# Editing an antibody Fv against a DUF3297 family protein

An isoleucine on a strand stands out in this site because it offered the starting antibody both a hydrophobic side chain and a backbone hydrogen bond. It belongs to the target, a DUF3297 family protein from Burkholderiales, whose sequence here may represent a single domain. All structures and binding effects were computed, and none was measured.

Target: MSDTTRPPLPDHLSVDPRSPHFHREVCEHAIGIRFNGKERQDVEEYCVSEGWIKVPAGRTLDRKGRPLLIKLKGAVEAYYA

Starting Fv: VH: EVHLVESGGGLVQPGRSLRLSCAASGFTFDNYYMHWVRQAPGKGLEWVSDINGYNGGAGYADSVKGRFTVSRDNAKNSLYLQMNSLRGEDTAIYYCAKGGNPGLGSFKNTLDVWGQGTTVTVSS VL: DIQMTQSPILLSASVGDRVTITCRASQSVYNFLNWYQQRTNGSPRLLIYAASKLQSGVPSRFSGSGSGTDFTLTINSLQPDDEADYYCQQSDIYAPPTFGAGTRLEIK

Predicted starting complex, target first:
Amino acid sequence: MSDTTRPPLPDHLSVDPRSPHFHREVCEHAIGIRFNGKERQDVEEYCVSEGWIKVPAGRTLDRKGRPLLIKLKGAVEAYYA
Amino acid sequence: EVHLVESGGGLVQPGRSLRLSCAASGFTFDNYYMHWVRQAPGKGLEWVSDINGYNGGAGYADSVKGRFTVSRDNAKNSLYLQMNSLRGEDTAIYYCAKGGNPGLGSFKNTLDVWGQGTTVTVSS
Amino acid sequence: DIQMTQSPILLSASVGDRVTITCRASQSVYNFLNWYQQRTNGSPRLLIYAASKLQSGVPSRFSGSGSGTDFTLTINSLQPDDEADYYCQQSDIYAPPTFGAGTRLEIK
């Protein structure tokens, strides 16, 4: 069951600390994401109300070696794992 | 319980190739980033490569780009490192390591389980 | 790449002592900082993640603190089994992982 000492999961969350949607006290916990009913391990940003996730675009990297992200639209469920 | 067992190390001449394997058990392998980290004799830890379990997207340290290729076979719970054009500075113990819990990717670079390592020596 | 600078390189202490090891990042890594222990002839073992979170099975005498660029690993009431090398590692999801050069802890 939910841990009452953990903050409620926000509607919109990013793991990127440069994002206005970053919440350190949330991101310290293991967070599960189901997208269209299937778990995904590579989600870096989600929005439940708008129905999307952002994930790495395979092997494509920017010049600093970071994955390029793509937005996938669909049903999003976030939960503490 | 989670186990990672590396194999394939050995003594090779510079310019030659070697393929390392890591057998994984005790967790749903597909769900996790997997990593290679190496440690030269008497030196510290150096990250080498990682690979996404979902789409196979891979990253490499600059020191190995173009020479090493990471791959995985999720059906066999196995991680591989193909090492080409080996150099003396590639001499190290190579560790297989598991990234952290699945879901939101903030733990992908937290290496929560490590294998025992396999030794690669590159020498004439 | 994000450089991680550890100090001290070598630390000598006695059983029961409180010791600290520091780690400095060349740019902010927020709380994305891990600590590992490696005993002689052993593999690295995760002790602390997210700067201050204790990994399951790690004794509570280990603790971590800090954020941004400056981080500290503390071992309270040092035990003989704590003789090891210790490494910090930044785990920012958008940077290649990098480790500090390590701190060797010797027990007198």

Heavy and light chain residues carry the prefixes H: and L:, and unprefixed residues belong to the target. Numbering is sequential along each chain. Each step edited the incumbent, the best design up to that point.

## Step 1: H:p.Asn52Arg + H:p.Pro102Ser + H:p.Gly105Asn

The variant ranked worse than the starting design. H:Asn52 in CDR-H2 had grazed Asp42. In CDR-H3, H:Pro102 had brushed Ile31 and Gln41, and H:Gly105 had shared a backbone hydrogen bond with Val43. The edited Fv could not be placed reliably, so its contacts offered no explanation.

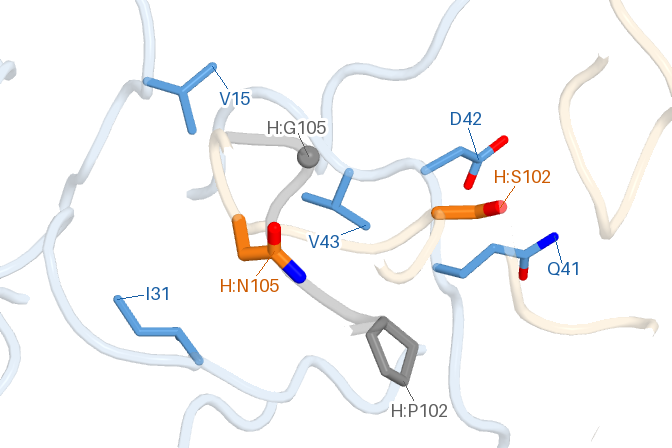
H:p.Gly105Asn + H:p.Pro102Ser overlaid on the earlier pose near Ile31, Asp42 and Val43, with old side chains gray, new ones orange and target residues blue. These views use one predicted model apiece and draw its polar contacts as dashes; only those that persist from model to model count as bonds in the text.

## Step 2: H:p.Tyr54Asp + H:p.Lys108Trp + L:p.Tyr94His

This combination is expected to hurt binding. H:Tyr54 had rested on Arg40, Gln41 and Asp42, H:Lys108 had formed a salt bridge with Glu44, and L:Tyr94 in CDR-L3 had hydrogen-bonded to that same glutamate. The new pose was uncertain, and no single edit could be blamed.

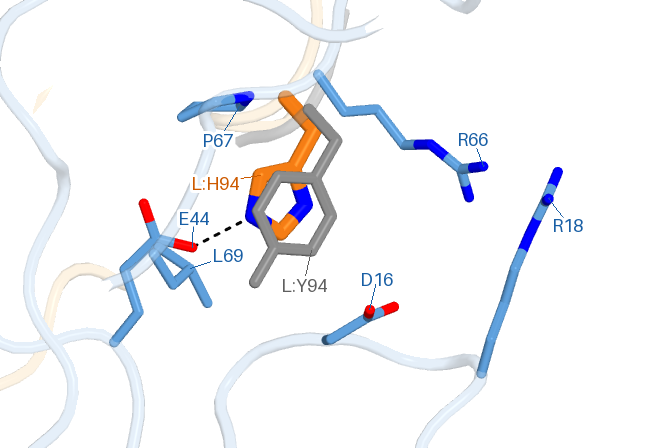
L:p.Tyr94His beside Asp16, Glu44 and Arg66.

## Step 3: H:p.Gly103Gln + H:p.Phe107Leu + L:p.Lys53Asn

These edits scored below the incumbent. H:Gly103 had skimmed Ile31, Gly32 and the stretch from Arg40 to Val43, while H:Phe107 lay against His29 and L:Lys53 in CDR-L2 against Glu28. No dependable pose emerged. Losing a ring, or a positive charge beside a glutamate, may have contributed.

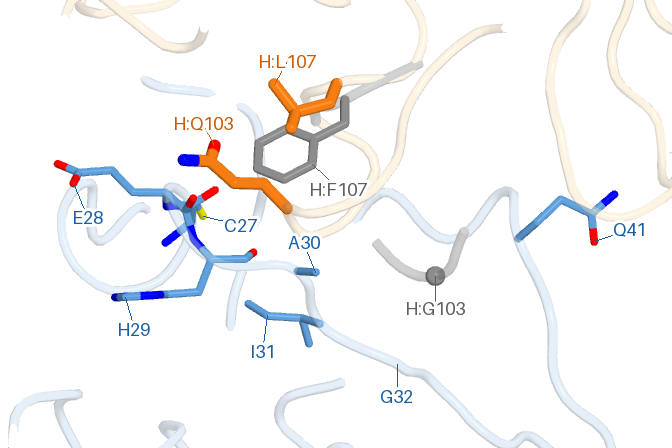
H:p.Gly103Gln + H:p.Phe107Leu superimposed on the earlier pose near His29, Ile31 and Gln41.

## Step 4: H:p.Ala58Leu + L:p.Tyr30Arg + L:p.Ile93Met

The modelled interface deteriorated. H:Ala58 had only brushed Arg59 and Leu61, but L:Tyr30 in CDR-L1 had leaned on Pro17, and L:Ile93 on Val15 and Glu44. Aromatic rings generally pair well with proline, so the tyrosine may have been missed, though the pose was too uncertain to tell.

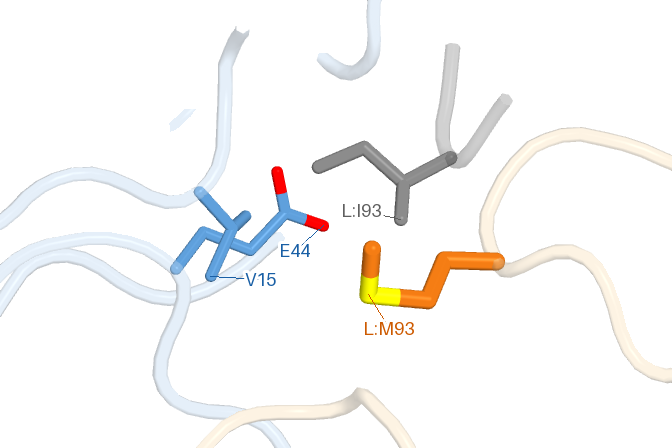
L:p.Ile93Met next to Val15 and Glu44.

## Step 5: H:p.Gly103Met + H:p.Leu104Val + L:p.Tyr94Glu

The variant scored level with the incumbent and was not kept. H:Leu104 had nestled among Leu13, Val15, Ile31 and Val43, with a backbone hydrogen bond to Ile31. In a shifted pose, H:Val104 reached only Ala30, while H:Met103 took over that bond and much of the hydrophobic patch. One nonpolar side chain seems to have stood in for another.

L:Glu94 gained a salt bridge with Arg66, but lost the hydrogen bond to Glu44 and put a negative charge near Asp16. H:Phe107 and L:Lys53 also left His29 and Glu28, so gains and losses may have cancelled.

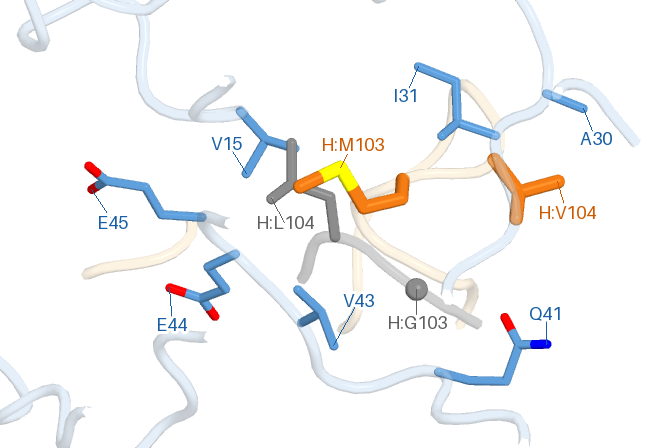
H:p.Gly103Met + H:p.Leu104Val near Val15, Ala30 and Ile31, with the old binder overlaid on the new pose.

## Step 6: H:p.Ala58Met + H:p.Gly103Trp + H:p.Gly105Tyr

The ranking worsened. All three small residues became bulky, including H:Gly105, whose backbone had bonded to Val43. Large rings in place of glycines may have crowded or stiffened CDR-H3, but no trustworthy pose was available to check this.

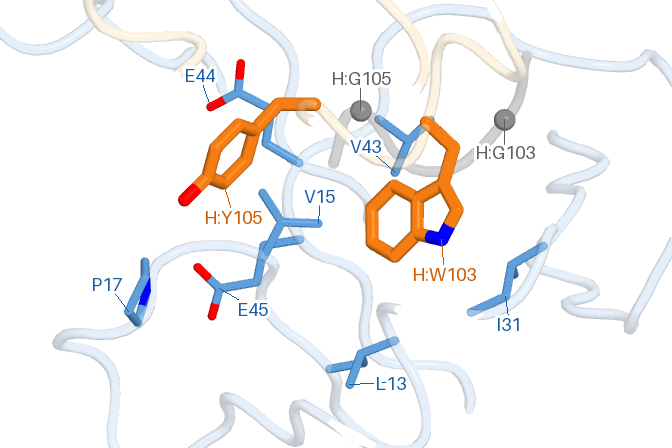
H:p.Gly103Trp + H:p.Gly105Tyr near Val15, Ile31 and Val43.

## Step 7: H:p.Asn52Glu + H:p.Leu104Ile

This pair scored far below the incumbent. The glutamate brought negative charge to a position bordering Asp42, and the isoleucine moved a branch closer to the backbone in the patch around Ile31. Either could have been costly, and the variant's placement remained unresolved.

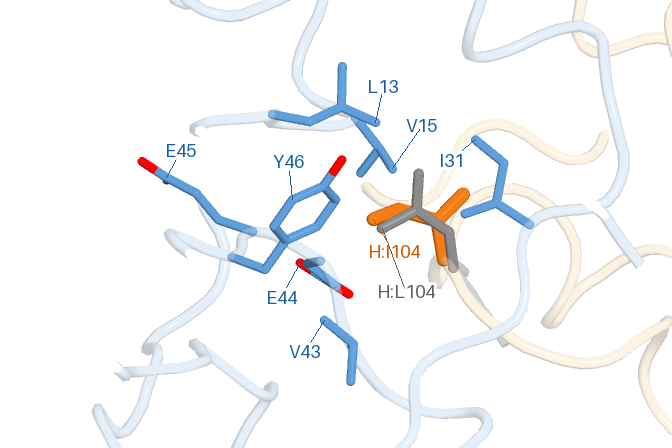
H:p.Leu104Ile among Leu13, Val15, Ile31 and Val43.

## Step 8: H:p.Pro102Ser + H:p.Gly105Asn + L:p.Tyr94His

The modelled interface improved, and this variant became the incumbent. H:Ser102 hydrogen-bonded to the backbone of Ile31, which the proline had only brushed. H:Asn105 kept the backbone bond to Val43 and added a hydrogen bond to Asp42, while H:Gly103 also gained a backbone bond to Val43. L:His94 held on to Asp16 and Glu44 but gave up Arg66.

Small polar side chains plausibly suited the exposed backbone and acidic groups here. Each edit had already appeared in a lower-ranked combination, so the accompanying changes mattered.

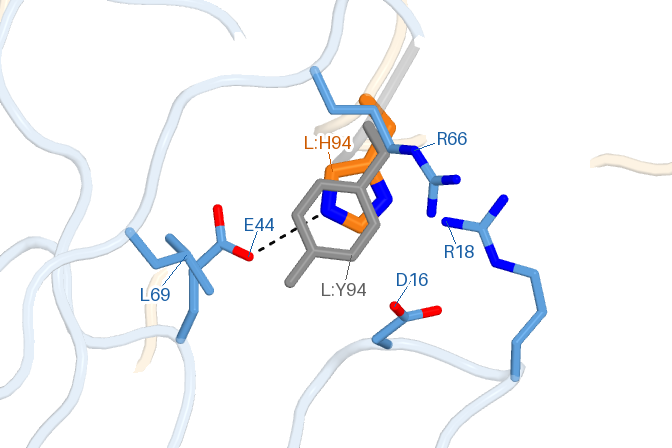
L:p.Tyr94His shown with Asp16, Glu44 and Arg66.

## Step 9: H:p.Asn55Gln + H:p.Asn101Leu + L:p.Tyr30Asn

These edits are expected to hurt binding greatly. H:Asn55 had hydrogen-bonded to the backbone of Pro56, H:Asn101 had grazed Ala30, and L:Tyr30 had covered Pro17. The variant found no reliable pose. As in step 4, removing the ring beside Pro17 was one possible cause.

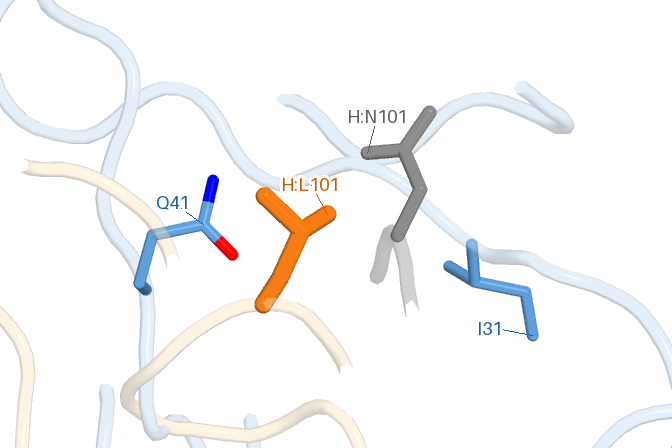
H:p.Asn101Leu laid over the earlier pose near Ile31 and Gln41.

## Step 10: H:p.Tyr33Asn + H:p.Tyr54Ile + H:p.Gly57Arg

The design ranked far worse. In the incumbent, H:Tyr33 in CDR-H1 had hydrogen-bonded to Asp42, and H:Tyr54 to Arg40. Isoleucine has no polar side-chain group for such a bond, and the new arginine replaced a glycine close to the like-charged Arg59. With the pose in doubt, these remained only possible causes.

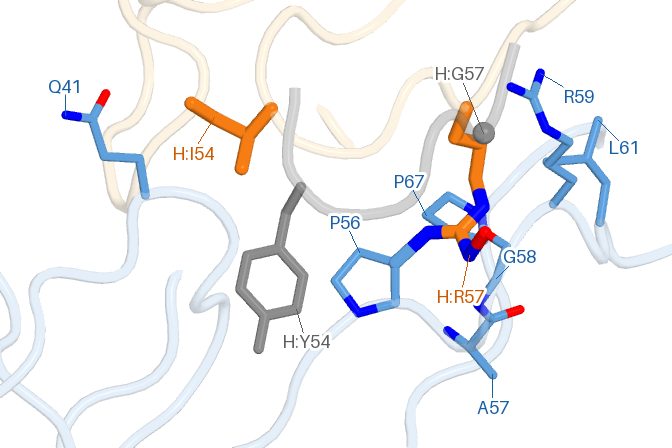
H:p.Gly57Arg + H:p.Tyr54Ile near Gln41, Gly58 and Arg59.

## Step 11: H:p.Tyr33Asp + H:p.Ser102Gly + H:p.Leu104Ser

The result fell below the incumbent. H:Asp33 made no lasting contact where the tyrosine had engaged Asp42, and H:Gly102 lost the serine's bond to Ile31. H:Ser104 preserved its own backbone bond to Ile31 but gave up the packing against Leu13, Val15, Ile31, Ile33 and Val43. Serine was probably too small and polar for that patch, although all three edits removed interactions.

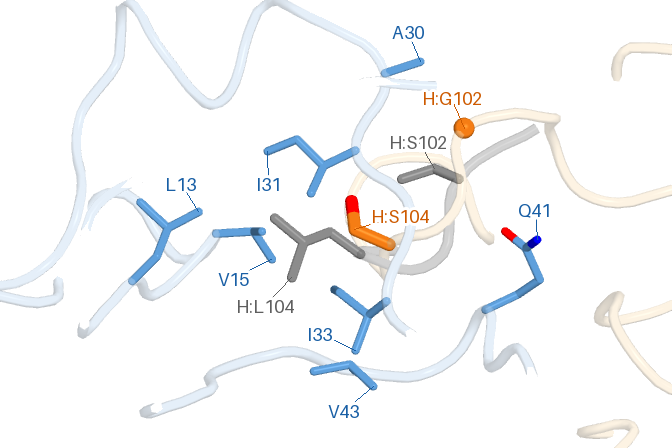
H:p.Leu104Ser + H:p.Ser102Gly near Leu13, Val15, Ile31 and Val43.

## Step 12: H:p.Asn52Arg + H:p.Tyr54Asp

This pair scored far above the incumbent and replaced it. H:Asn52 had hydrogen-bonded to Asp42, and H:Tyr54 to Arg40. After a shift in pose, H:Arg52 lay along Gln41 and Asp42, and H:Asp54 met Gln41 through packing and a backbone hydrogen bond. H:Asp30 also bonded to Gln41, and H:Ser102 settled against it, while H:Gly103 lost its bonds to Gln41 and Val43.

The gain may have come from gathering the heavy-chain loops around Gln41, whose amide can both donate and accept hydrogen bonds. Both edits had ranked worse in other combinations in steps 1 and 2, and neither was tested alone.

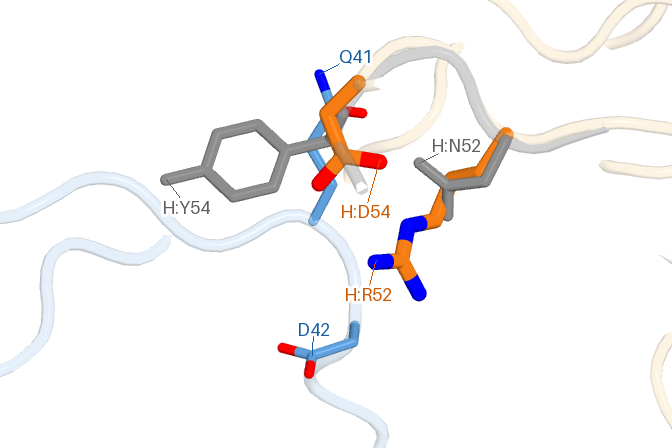
H:p.Tyr54Asp + H:p.Asn52Arg beside Gln41 and Asp42, with the old binder superimposed on the new pose.

## Step 13: H:p.Ser102Phe + H:p.Gly103Asn + L:p.Ile93Phe

The modelled interface deteriorated sharply. H:Ser102 had sat against Gln41, H:Gly103 close to Ile31, and L:Ile93 on Val15. Every replacement was larger, so crowding was plausible, but the model could not settle on a pose.

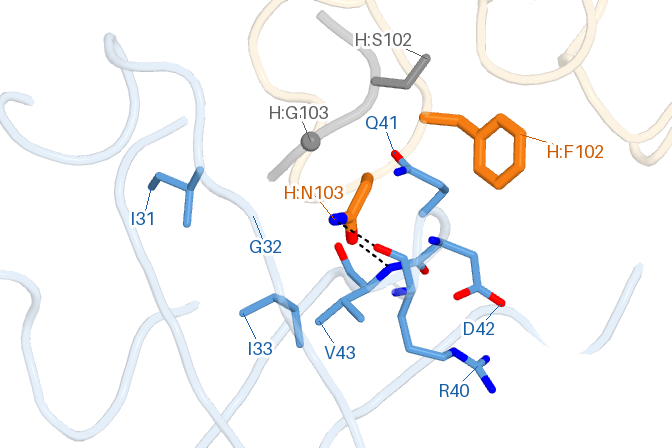
H:p.Gly103Asn + H:p.Ser102Phe near Ile31, Gln41 and Asp42.

## Step 14: H:p.Gly53Asp + H:p.Ser102Thr + L:p.His94Tyr

The variant ranked far worse, although the edited positions kept similar contacts. H:Asp53 grazed Gln41 as the glycine had, H:Thr102 still touched it, and the restored L:Tyr94 retained the hydrogen bond to Glu44. However, H:Asp30 and H:Asp54 both lost their backbone bonds to Gln41. That loosening may have outweighed a new salt bridge between L:Asp92 and Arg18.

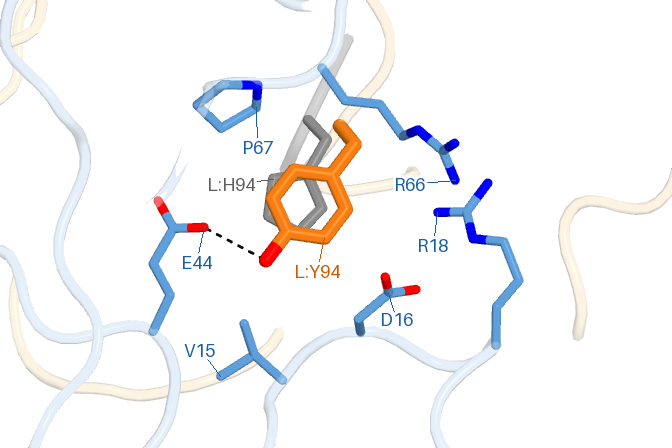
L:p.His94Tyr beside Asp16, Glu44 and Pro67.

## Step 15: H:p.Asp30Glu + H:p.Gly53Ala + H:p.Leu104Ser

A large loss of binding is expected from these edits. H:Ser104 again kept the backbone bond to Ile31 while abandoning the hydrophobic patch. The pose shifted and H:Ala53 met Gln41, but H:Glu30, H:Arg52 and H:Ser102 lost touch with it, and H:Asp54 lost its bond there. H:Arg52 gained a salt bridge with Asp42, yet also approached the positive Arg40. Weakening both the patch and the hold on Gln41 probably explained the drop.

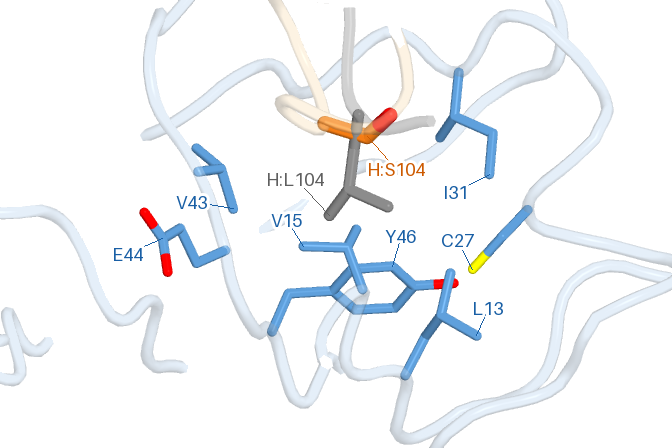
H:p.Leu104Ser among Leu13, Val15, Ile31 and Val43.

## Step 16: H:p.Asp54Tyr + H:p.Asn105Gly

Restoring these two starting residues scored far below the incumbent. H:Asp54 had engaged Gln41, H:Asn105 had rested on Ala30, and without them the pose became uncertain. Like step 1, this variant paired H:Arg52 with H:Tyr54, hinting that the arginine needed the aspartate nearby, though the edit at H:105 confounded the comparison.

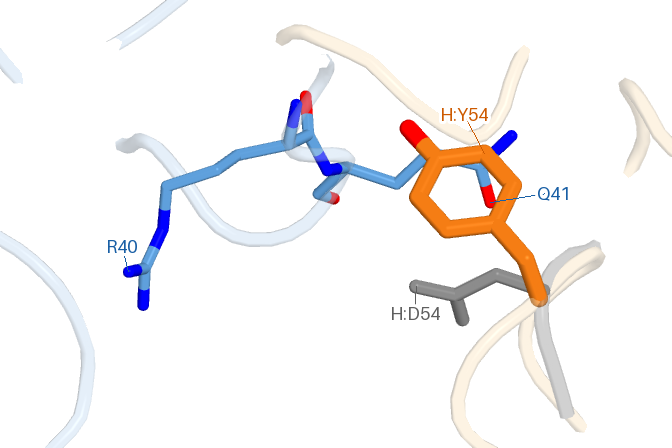
H:p.Asp54Tyr overlaid on the earlier pose near Arg40 and Gln41.

## Step 17: H:p.Asp30Thr + H:p.Lys108Trp + L:p.Asn31Gln

This combination is expected to help binding, and it became the incumbent. H:Lys108 no longer had a stable partner, whereas H:Trp108 lay across Val15 and Glu44. H:Thr30 preserved the backbone bond to Gln41, and L:Gln31 stayed against Arg24 without the asparagine's hydrogen bond. Elsewhere, salt bridges formed from H:Asp50 to Arg63 and from the framework residue H:Asp62 to Lys64.

The tryptophan may have extended the nonpolar cover over Val15. In step 2 it had displaced a lysine that still paired with Glu44, so the same edit perhaps cost less here.

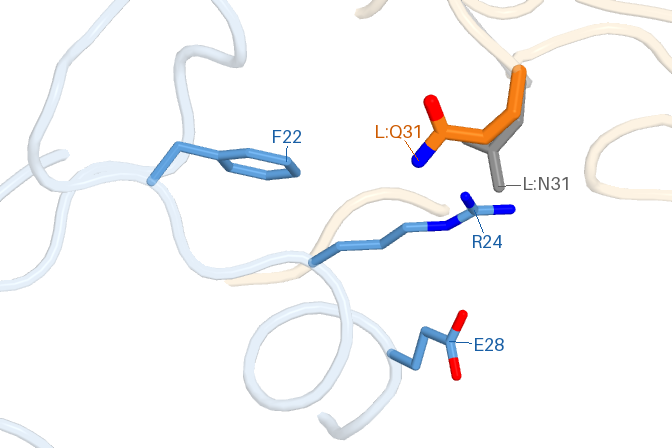
L:p.Asn31Gln near Phe22, Arg24 and Glu28.

## The final design

The step 17 design was the best overall. It carried the edits from steps 8, 12 and 17, ranked far better than the start, and had a confidently predicted interface.

Final Fv: VH: EVHLVESGGGLVQPGRSLRLSCAASGFTFTNYYMHWVRQAPGKGLEWVSDIRGDNGGAGYADSVKGRFTVSRDNAKNSLYLQMNSLRGEDTAIYYCAKGGNSGLNSFWNTLDVWGQGTTVTVSS VL: DIQMTQSPILLSASVGDRVTITCRASQSVYQFLNWYQQRTNGSPRLLIYAASKLQSGVPSRFSGSGSGTDFTLTINSLQPDDEADYYCQQSDIHAPPTFGAGTRLEIK

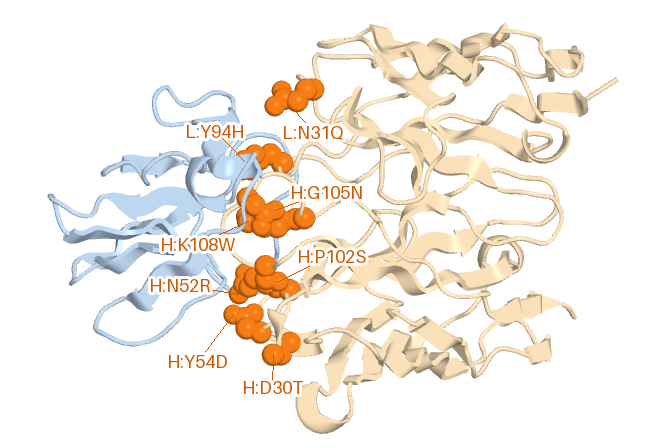
The final complex, with the target pale blue, the binder pale orange and side chains that differ from the start as orange spheres.

## What this target wants from a binder

The predictions favored a sizeable nonpolar side chain on Leu13, Val15 and Ile31, together with a backbone hydrogen bond to Ile31. H:Leu104 supplied both, with H:Trp108 and L:Ile93 also covering Val15. Around Gln41 they favored a polar cluster of H:Thr30, H:Arg52, H:Asp54 and H:Ser102, with H:Gly53 and H:Gly103 left small and H:Asn105 against Ala30.

At the edges, the preferred design kept the aromatic L:Tyr30 and L:Phe32 on Pro17, H:Phe107 against Glu28, and L:His94 against Asp16 and Pro67. Opposite charges met where L:Lys53 faced Glu28, H:Asp50 faced Arg63 and H:Asp62 faced Lys64.

The predictions disfavored combinations that put serine at H:104, large rings at H:102, H:103 or H:105, or a nonaromatic residue at L:30, as well as those that loosened the hold on Gln41. No edit was tested alone, and several fared differently in different combinations, so these preferences are best applied together.